# An antibody Fv against Selenoprotein W

The surface of Selenoprotein W covered by this antibody Fv comprised a helical stretch near the N-terminus, bearing cysteine and tyrosine, and two loops rich in polar and charged residues.

Target sequence: MGLQIHVVFCGSCGYKSKFLQLKKSLEVEFPGELEITGEGTQTRSGKFEVVTKDGKVLHSKENGEGFVDNDKLQKIVAWIQAALRK

Starting Fv: VH: EVQLVESGGGLVQPGGSLRLSCAASGFTINKYFINWVRQAPGKGLEWVGEITDDGDDGTTHYAESVKGRFTISRDDSKNSLYLQMNSLKTEDTAVYYCARLGPPIPNSEDPEARKSPWGQGTTVTVSS VL: DIVMTQTPLSLSVTPGQPASISCKSSQSLVDSDGDSSLNWVLQKPGQSPQRLIYEASKRDSGVPDRFSGSGSGTDFTLKISRVEAEDVGVYYCMQVFTLITFGQGTKLEIK

Here is the predicted structure of the unmutated complex.
């Protein structure tokens, strides 16, 4: 059972493509080590929130961070690397 | 200060075409949903359509009354969006507003992200 | 499509008296956070519309506290505790749950 990451995104805003892009990037970087799930809201929430199962926030569009660009992806990757070595 | 400014309104004959512009200042237009709303003389507000943010690569949606005749587009390099209106009818006569009406960001540390600016409107008259 | 129904469509109020405007949606507007995706917009004479209330009950910056919104789900109310002359205009409820729909508007006048 791998490290569990959950993404809450605005489904009615069309953010599923951003979720799938992030998921693919992380799976390429950490093959077989992650369990990545997503939840698309039916309301226009504007969300793109990346959290671990135990509630650690890795990225929050709601808190002003926008979508996961290359710099933000590397921050998430660094955190996951550290978490997996424990 | 966040602002939206419409332009391009005018008098046009039925069946004609017109392109409206909406210029944003004080914020990056592709980070927000932007909507067109119109108001016929003496009438209420009517939603016309929207363009979504860069998360959805600018997907557009339209009211049934304008679908197939109106097209919304965005030019990120000019921080502007446009409403191309074709096959105009007399019932399209209205003041046209652009407005930031998309999903709220209520917990953002930036209060500007919670703002909902409206432009001052541009008038379109479709008459013989 | 979500239909928004406002009542009354016209309201004439003596200055200093309260006003109440009702808005009903054809379906629930409760979002994923449990908040209602309902805004109130005021258009003063000769001006562009401006938002007063978002998420049913939250006042925008600069909106006086005599304005209050309430309700959840399908039934919403905008109240003005003491109407002032500057409050004249047309009030619209607006759903942002799926796309955007406006109510018909309520014209507030001073008598």

Every structure and outcome here was a computed prediction, and none was measured at the bench. Numbering ran sequentially along each chain rather than by an antibody scheme. Each step was made from, and compared with, the parent sequence, meaning the best design up to that point.

## The binding loops of both chains

Step 1 put valine in place of heavy-chain Asp53, tryptophan in place of heavy-chain Pro103 and glutamate in place of light-chain Leu99. Predicted affinity sank below that of the parent sequence. Neither design could be placed reliably on the target, so contacts offered no explanation.

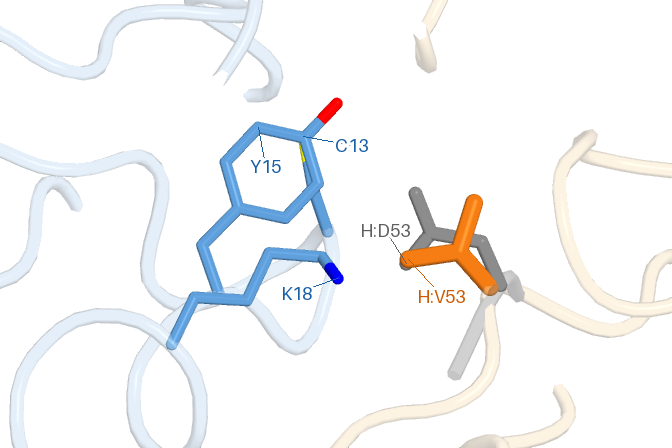
Valine in place of heavy-chain Asp53 near target Cys13, Tyr15 and Lys18, the old binder laid onto the new pose, with the old side chain gray, the new orange and target residues blue. Throughout, dashed lines are the polar contacts of just the one model drawn; only those that persist from model to model count as bonds in the text.

With tyrosine in place of light-chain Asp31, the computed verdict for step 2 was impaired binding. The mutation traded a CDR-L1 charge for an aromatic ring, but the binding mode stayed uncertain and the starting design was retained.

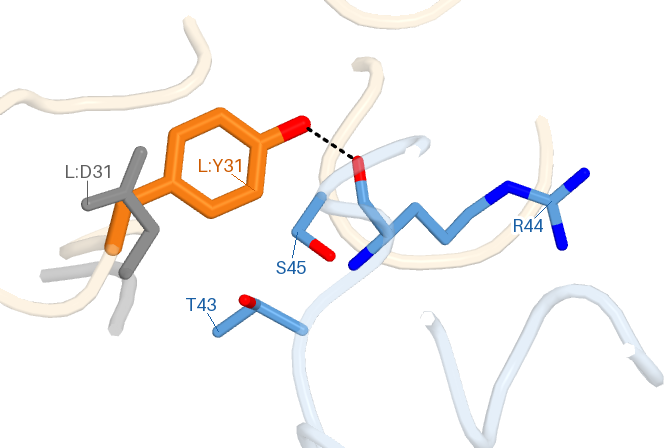
Tyrosine in place of light-chain Asp31, with target Thr43, Arg44 and Ser45.

In step 3, with alanine in place of heavy-chain Pro104, the binder was predicted to outperform the parent sequence. A credible pose emerged, with this CDR-H3 alanine grazing target Arg44 and Ser45. Removing proline's ring may have freed the loop backbone to fit. The mutation was kept.

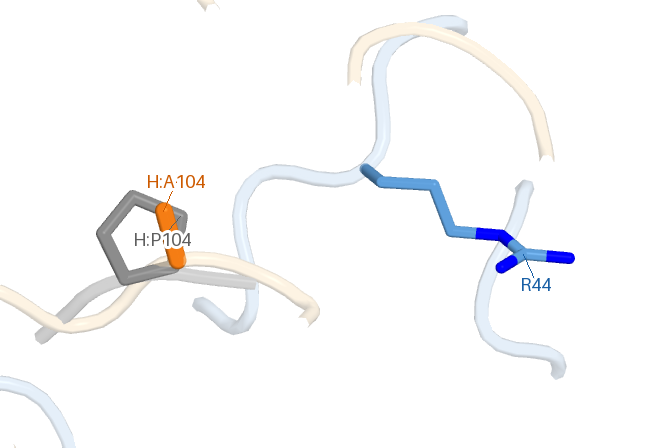
Alanine in place of heavy-chain Pro104, with target Arg44.

## Around target Arg44 and Glu62

Step 4 combined aspartate in place of heavy-chain Asn35, glycine in place of heavy-chain Asn107 and leucine in place of light-chain Val96. The Fv was predicted to bind far more strongly, and all three were carried forward. Heavy-chain position 35, previously without steady contact, now brushed target Arg44, while light-chain position 96 went from grazing that arginine to a backbone hydrogen bond with it. Heavy-chain position 107 still skimmed target Glu62.

The pose also shifted. Heavy-chain Thr52 engaged target Cys13, heavy-chain Asp53 exchanged packing against target Tyr15 for a salt bridge with target Lys61, and heavy-chain Asp56 left target Cys13 and Gly14.

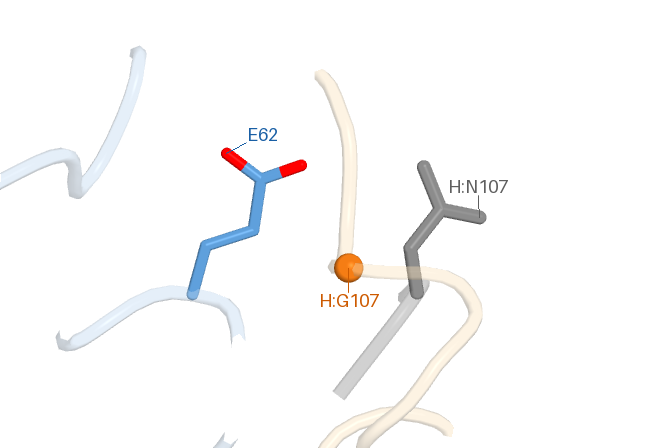
Glycine in place of heavy-chain Asn107, with target Glu62.

Step 5 put valine in place of heavy-chain Gly102, glutamine in place of light-chain Leu96 and arginine in place of light-chain Ile100. Modelled affinity was greatly diminished, and no reliable pose remained. The glycine and leucine had held target Arg44 through their backbones, and the isoleucine had rested against it. Crowding or charge repulsion there was plausible, though the mutations could not be separated.

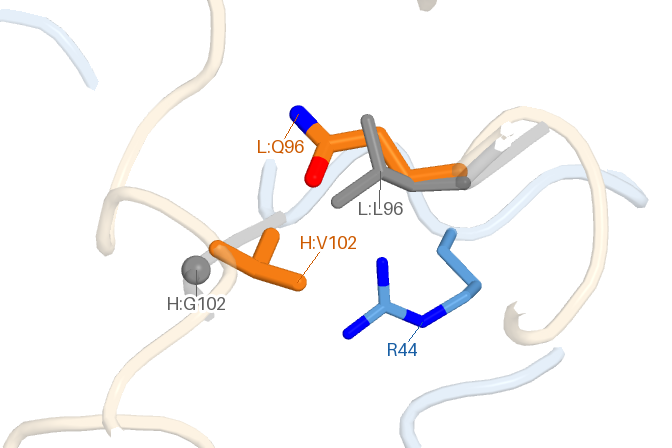
Glutamine in place of light-chain Leu96 and valine in place of heavy-chain Gly102, laid onto the earlier pose beside target Arg44.

In step 6, with asparagine in place of heavy-chain Asp35, predicted affinity turned out far lower. This CDR-H1 position lost its faint contact with target Arg44. Heavy-chain Thr59 and His61 released target Cys13 and Ser12, respectively, although heavy-chain Pro106 gained packing against target Glu62. This lone reversal isolated the aspartate's value. Since the two side chains are similar in size, attraction to the arginine's positive charge was the likely reason.

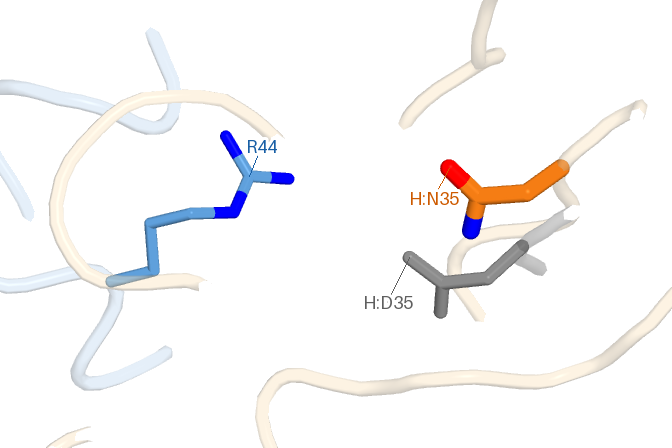
Asparagine in place of heavy-chain Asp35, with target Arg44.

Step 7 changed CDR-H3 of the heavy chain, with isoleucine in place of Ala104, threonine in place of Pro106 and tyrosine in place of Ala113. Predicted affinity rose, and the variant became the parent sequence. The tyrosine reached target Gly64, packing against it and hydrogen bonding to its backbone, where alanine had made no steady contact. The threonine newly grazed target Glu62, while the isoleucine gave up its predecessor's packing and backbone bond with target Arg44.

That arginine gained a salt bridge with heavy-chain Asp35 and a bond to the heavy-chain Leu101 backbone, but lost those to heavy-chain Gly102 and light-chain Leu96. Heavy-chain Asp53 again lay against target Tyr15. No single mutation could take the credit.

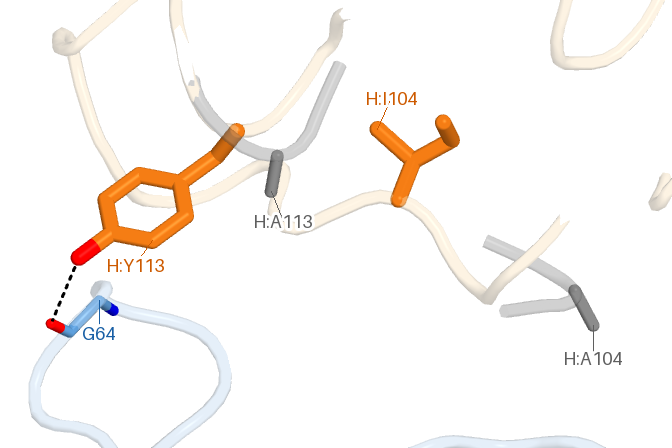
Isoleucine in place of heavy-chain Ala104 and tyrosine in place of heavy-chain Ala113, with target Gly64 and the old binder laid onto the new pose.

## CDR-H2 and the target helix

For step 8, with tyrosine in place of heavy-chain Asp53 and lysine in place of heavy-chain Ser108, the computed verdict was severely impaired binding. The pose became uncertain. The aspartate had packed against and hydrogen bonded to target Tyr15 while forming a salt bridge with target Lys61, which neutral tyrosine could not reproduce. The serine had only skimmed target Glu62, Asn63 and Gly64, but either mutation could have contributed.

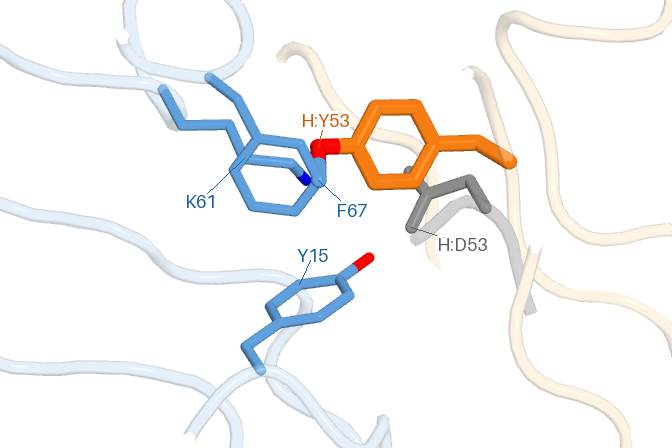
Tyrosine in place of heavy-chain Asp53, with target Tyr15, Lys61 and Phe67.

Step 9 gave the heavy chain valine in place of Asp53, glutamate in place of Leu101 and threonine in place of Gly107. The binder was predicted to underperform the parent sequence by far, and had no dependable pose. Valine removed the charge facing target Lys61. The leucine and glycine had made backbone bonds with target Arg44 and Glu62, respectively, which a change in loop shape might have broken.

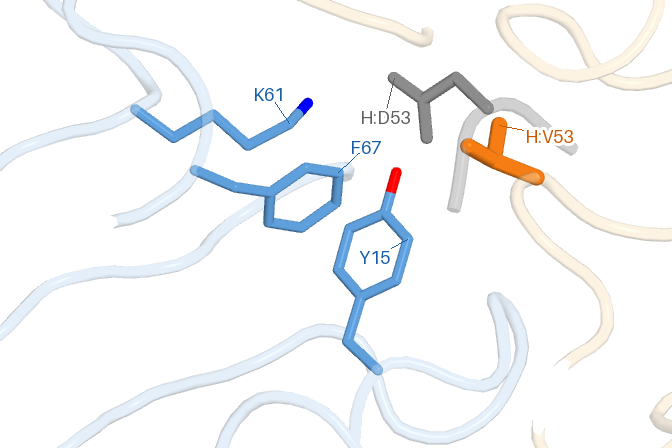
Valine in place of heavy-chain Asp53, with target Tyr15, Lys61 and Phe67.

In step 10, with asparagine in place of heavy-chain Asp54 and proline in place of heavy-chain Ser108, the Fv was expected to bind more weakly. Asparagine kept the packing against target Tyr15 and added a hydrogen bond to the target Gly14 backbone, while proline lost serine's light contacts. Heavy-chain Ile105 engaged target Gly46 and Lys61, but target Arg44 lost its bonds to heavy-chain Asp35 and Leu101, and heavy-chain Pro103 left target Ser45. The losses apparently outweighed the gains.

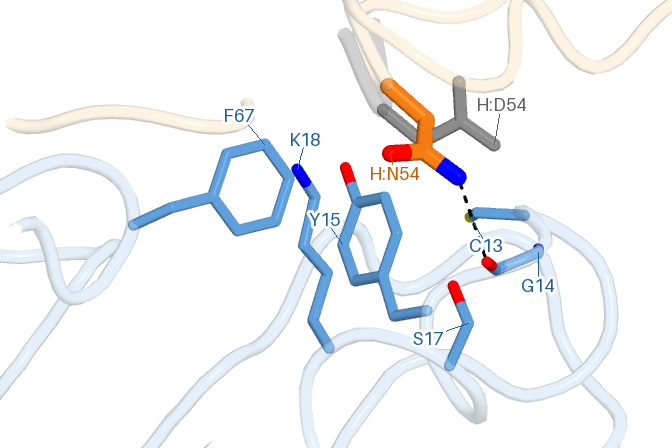
Asparagine in place of heavy-chain Asp54, with target residues including Gly14, Tyr15 and Lys18.

Step 11 put tryptophan in place of heavy-chain Glu50, leucine in place of heavy-chain Thr52 and tryptophan in place of light-chain Phe97. Computed affinity was sharply diminished, with no trustworthy pose. The glutamate had formed a salt bridge with target Arg44, and the threonine had bonded to the target Cys13 backbone. The phenylalanine had lain against target Thr43, its backbone paired with the arginine's. Lost polar groups and added bulk were both plausible causes.

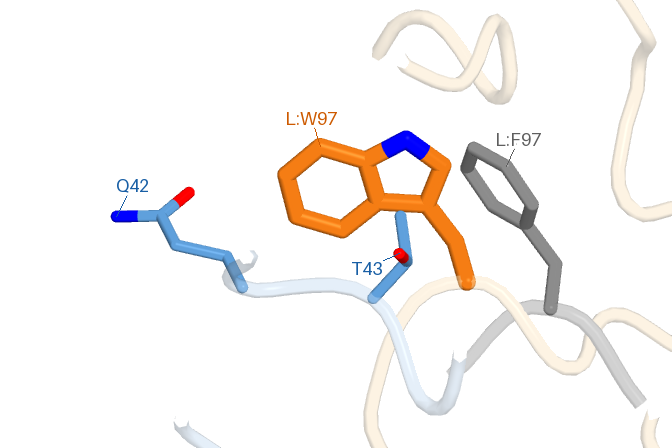
Tryptophan in place of light-chain Phe97, with target Gln42 and Thr43.

## CDR-H3, CDR-L3 and the target loops

Step 12 combined methionine in place of heavy-chain Ile34 with proline in place of both heavy-chain Ser108 and light-chain Ile100. Predicted affinity turned out far lower, and the pose was unresolved. Heavy-chain Ile34 had made no steady contact, the serine had made faint ones, and light-chain Ile100 had flanked target Arg44. The prolines may have distorted their loops, though an indirect effect of methionine remained possible.

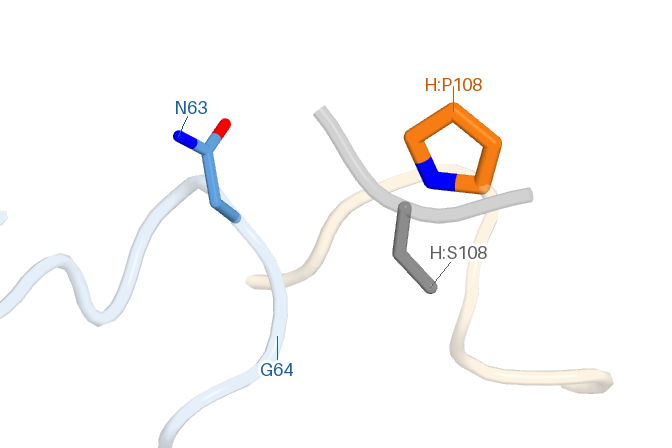
Proline in place of heavy-chain Ser108, with target Asn63 and Gly64.

In step 13, with aspartate in place of heavy-chain Ile105, modelled affinity sank far below that of the parent sequence. Isoleucine had brushed the target loop from Lys61 to Gly64, whereas aspartate pressed against target Glu62. Heavy-chain Tyr113 lost its hold on target Gly64, and light-chain Thr98 left target Thr43. Repulsion between the two carboxylates may have unsettled the interface.

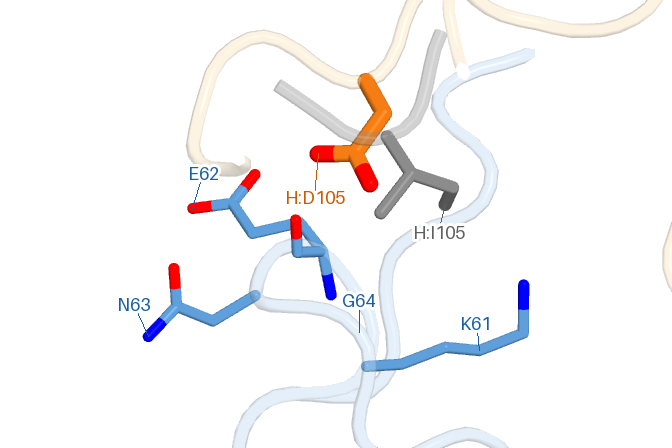
Aspartate in place of heavy-chain Ile105, with target Lys61, Glu62, Asn63 and Gly64.

With glutamate in place of heavy-chain Gly102, the predicted verdict for step 14 was greatly impaired binding. Like glycine, glutamate only grazed target Arg44, forming no salt bridge. Heavy-chain Thr106 gained a backbone bond with target Glu62, but heavy-chain Tyr113 released target Gly64. The loop probably depended on glycine's small size or flexibility, a reading consistent with the valine in step 5.

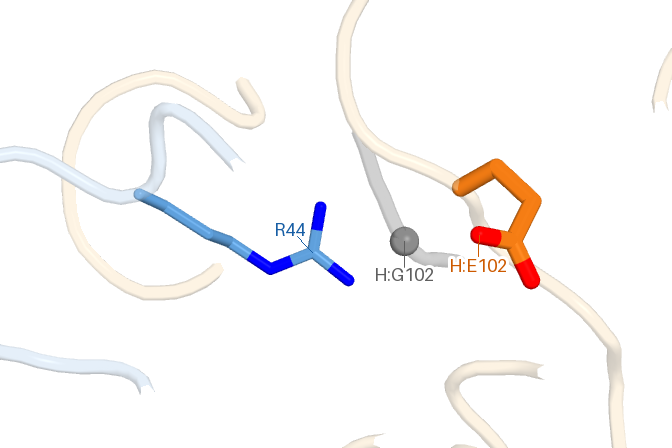
Glutamate in place of heavy-chain Gly102, with target Arg44.

In step 15, with lysine in place of heavy-chain Thr106 and glycine in place of light-chain Leu96, the binder was predicted to outperform the parent sequence. Both mutations were kept. Glycine restored a backbone hydrogen bond to target Arg44, which leucine had by then only brushed. Lysine, like threonine, merely skimmed target Glu62, although their opposite charges might have helped. Heavy-chain Tyr113 lost its hydrogen bond to target Gly64. Neither mutation was tested alone.

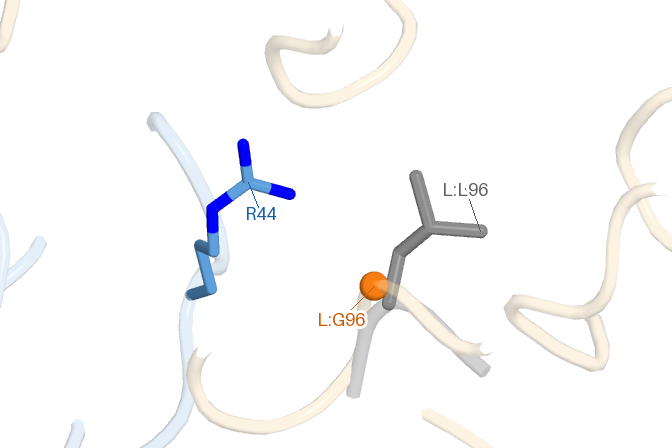
Glycine in place of light-chain Leu96, with target Arg44.

## The acidic side chains of CDR-H2

In step 16, with glutamine in place of heavy-chain Glu50 and serine in place of heavy-chain Gly107, the Fv was expected to bind far more weakly. It could no longer be positioned with confidence. Glutamine kept glutamate's shape but lacked the charge that had paired with target Arg44. Serine may also have disturbed the backbone bond that glycine had made with target Glu62.

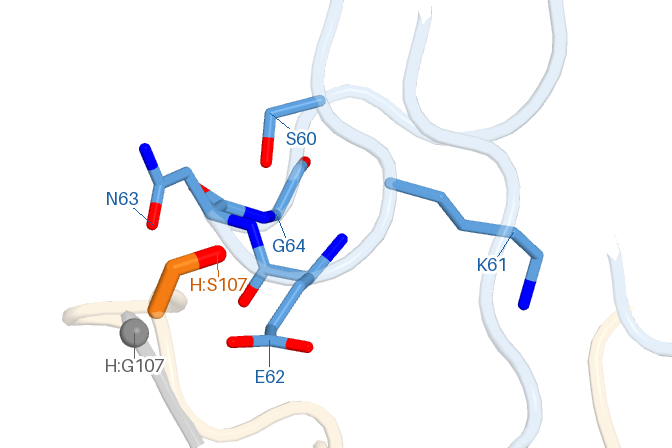
Serine in place of heavy-chain Gly107, laid onto the earlier pose beside target Ser60 through Gly64.

Step 17 put glutamate in place of heavy-chain Asp53, isoleucine in place of heavy-chain Asp54 and tryptophan in place of light-chain Phe97. Predicted affinity was diminished relative to the parent sequence. Each new residue kept its predecessor's contacts. Glutamate also reached target Phe67, isoleucine reached target Lys18 and Phe67, and light-chain Ser32 gained a hydrogen bond to target Lys47. The contacts did not explain the decline.

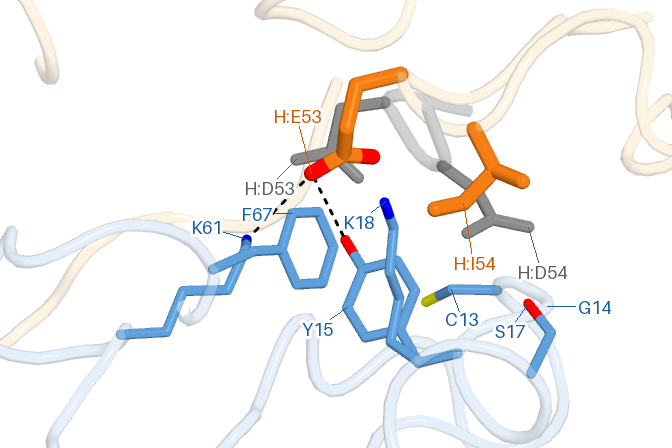
Isoleucine in place of heavy-chain Asp54 and glutamate in place of heavy-chain Asp53, with target residues including Tyr15, Lys18, Lys61 and Phe67.

## The whole interface

The step 15 design was the best overall, with a confidently modelled interface and far stronger predicted binding than the start. It carried heavy-chain Asp35, Ile104, Lys106, Gly107 and Tyr113, together with light-chain Gly96.

Final Fv: VH: EVQLVESGGGLVQPGGSLRLSCAASGFTINKYFIDWVRQAPGKGLEWVGEITDDGDDGTTHYAESVKGRFTISRDDSKNSLYLQMNSLKTEDTAVYYCARLGPIIKGSEDPEYRKSPWGQGTTVTVSS VL: DIVMTQTPLSLSVTPGQPASISCKSSQSLVDSDGDSSLNWVLQKPGQSPQRLIYEASKRDSGVPDRFSGSGSGTDFTLKISRVEAEDVGVYYCMQGFTLITFGQGTKLEIK

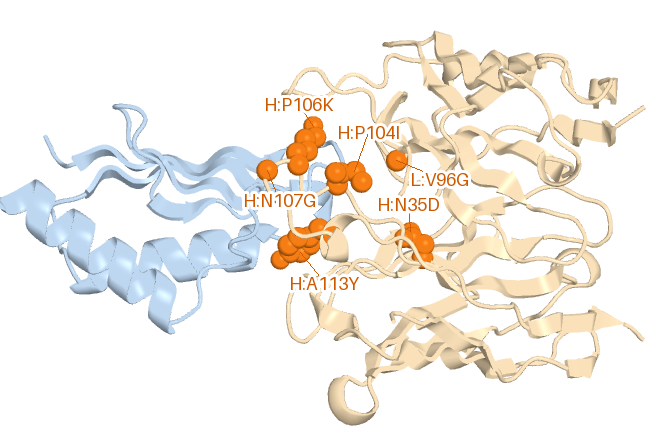
The final complex, with the target pale blue, the binder pale orange and side chains that differ from the start as orange spheres.

Above all, the predictions favored enclosing target Arg44. Acidic heavy-chain Asp35 and Glu50 supplied salt bridges, while nonpolar heavy-chain Phe33 and Pro103 and light-chain Ile100 supplied packing. Hydrogen bonds came from the backbones of heavy-chain Leu101 and light-chain Gly96 and Phe97. Nearby, light-chain Phe97 and Thr98 covered target Thr43, and light-chain Asp33 paired with target Lys47.

At the helix, the favored design used short polar side chains: heavy-chain Thr52 and Thr59 against the target Cys13 backbone, and heavy-chain Asp53 between target Tyr15 and Lys61. Along target Glu62 to Gly64, it used hydrophobic heavy-chain Ile105, the heavy-chain Gly107 backbone and aromatic heavy-chain Tyr113.

Among single mutations, the predictions most strongly disfavored neutralizing heavy-chain Asp35 or placing an acid at heavy-chain position 102 or 105. Combined mutations argued, less specifically, against removing the charge of heavy-chain Glu50 or Asp53, putting proline at heavy-chain position 108, or replacing light-chain Ile100 with arginine or proline. Additional contacts alone did not ensure stronger predicted binding.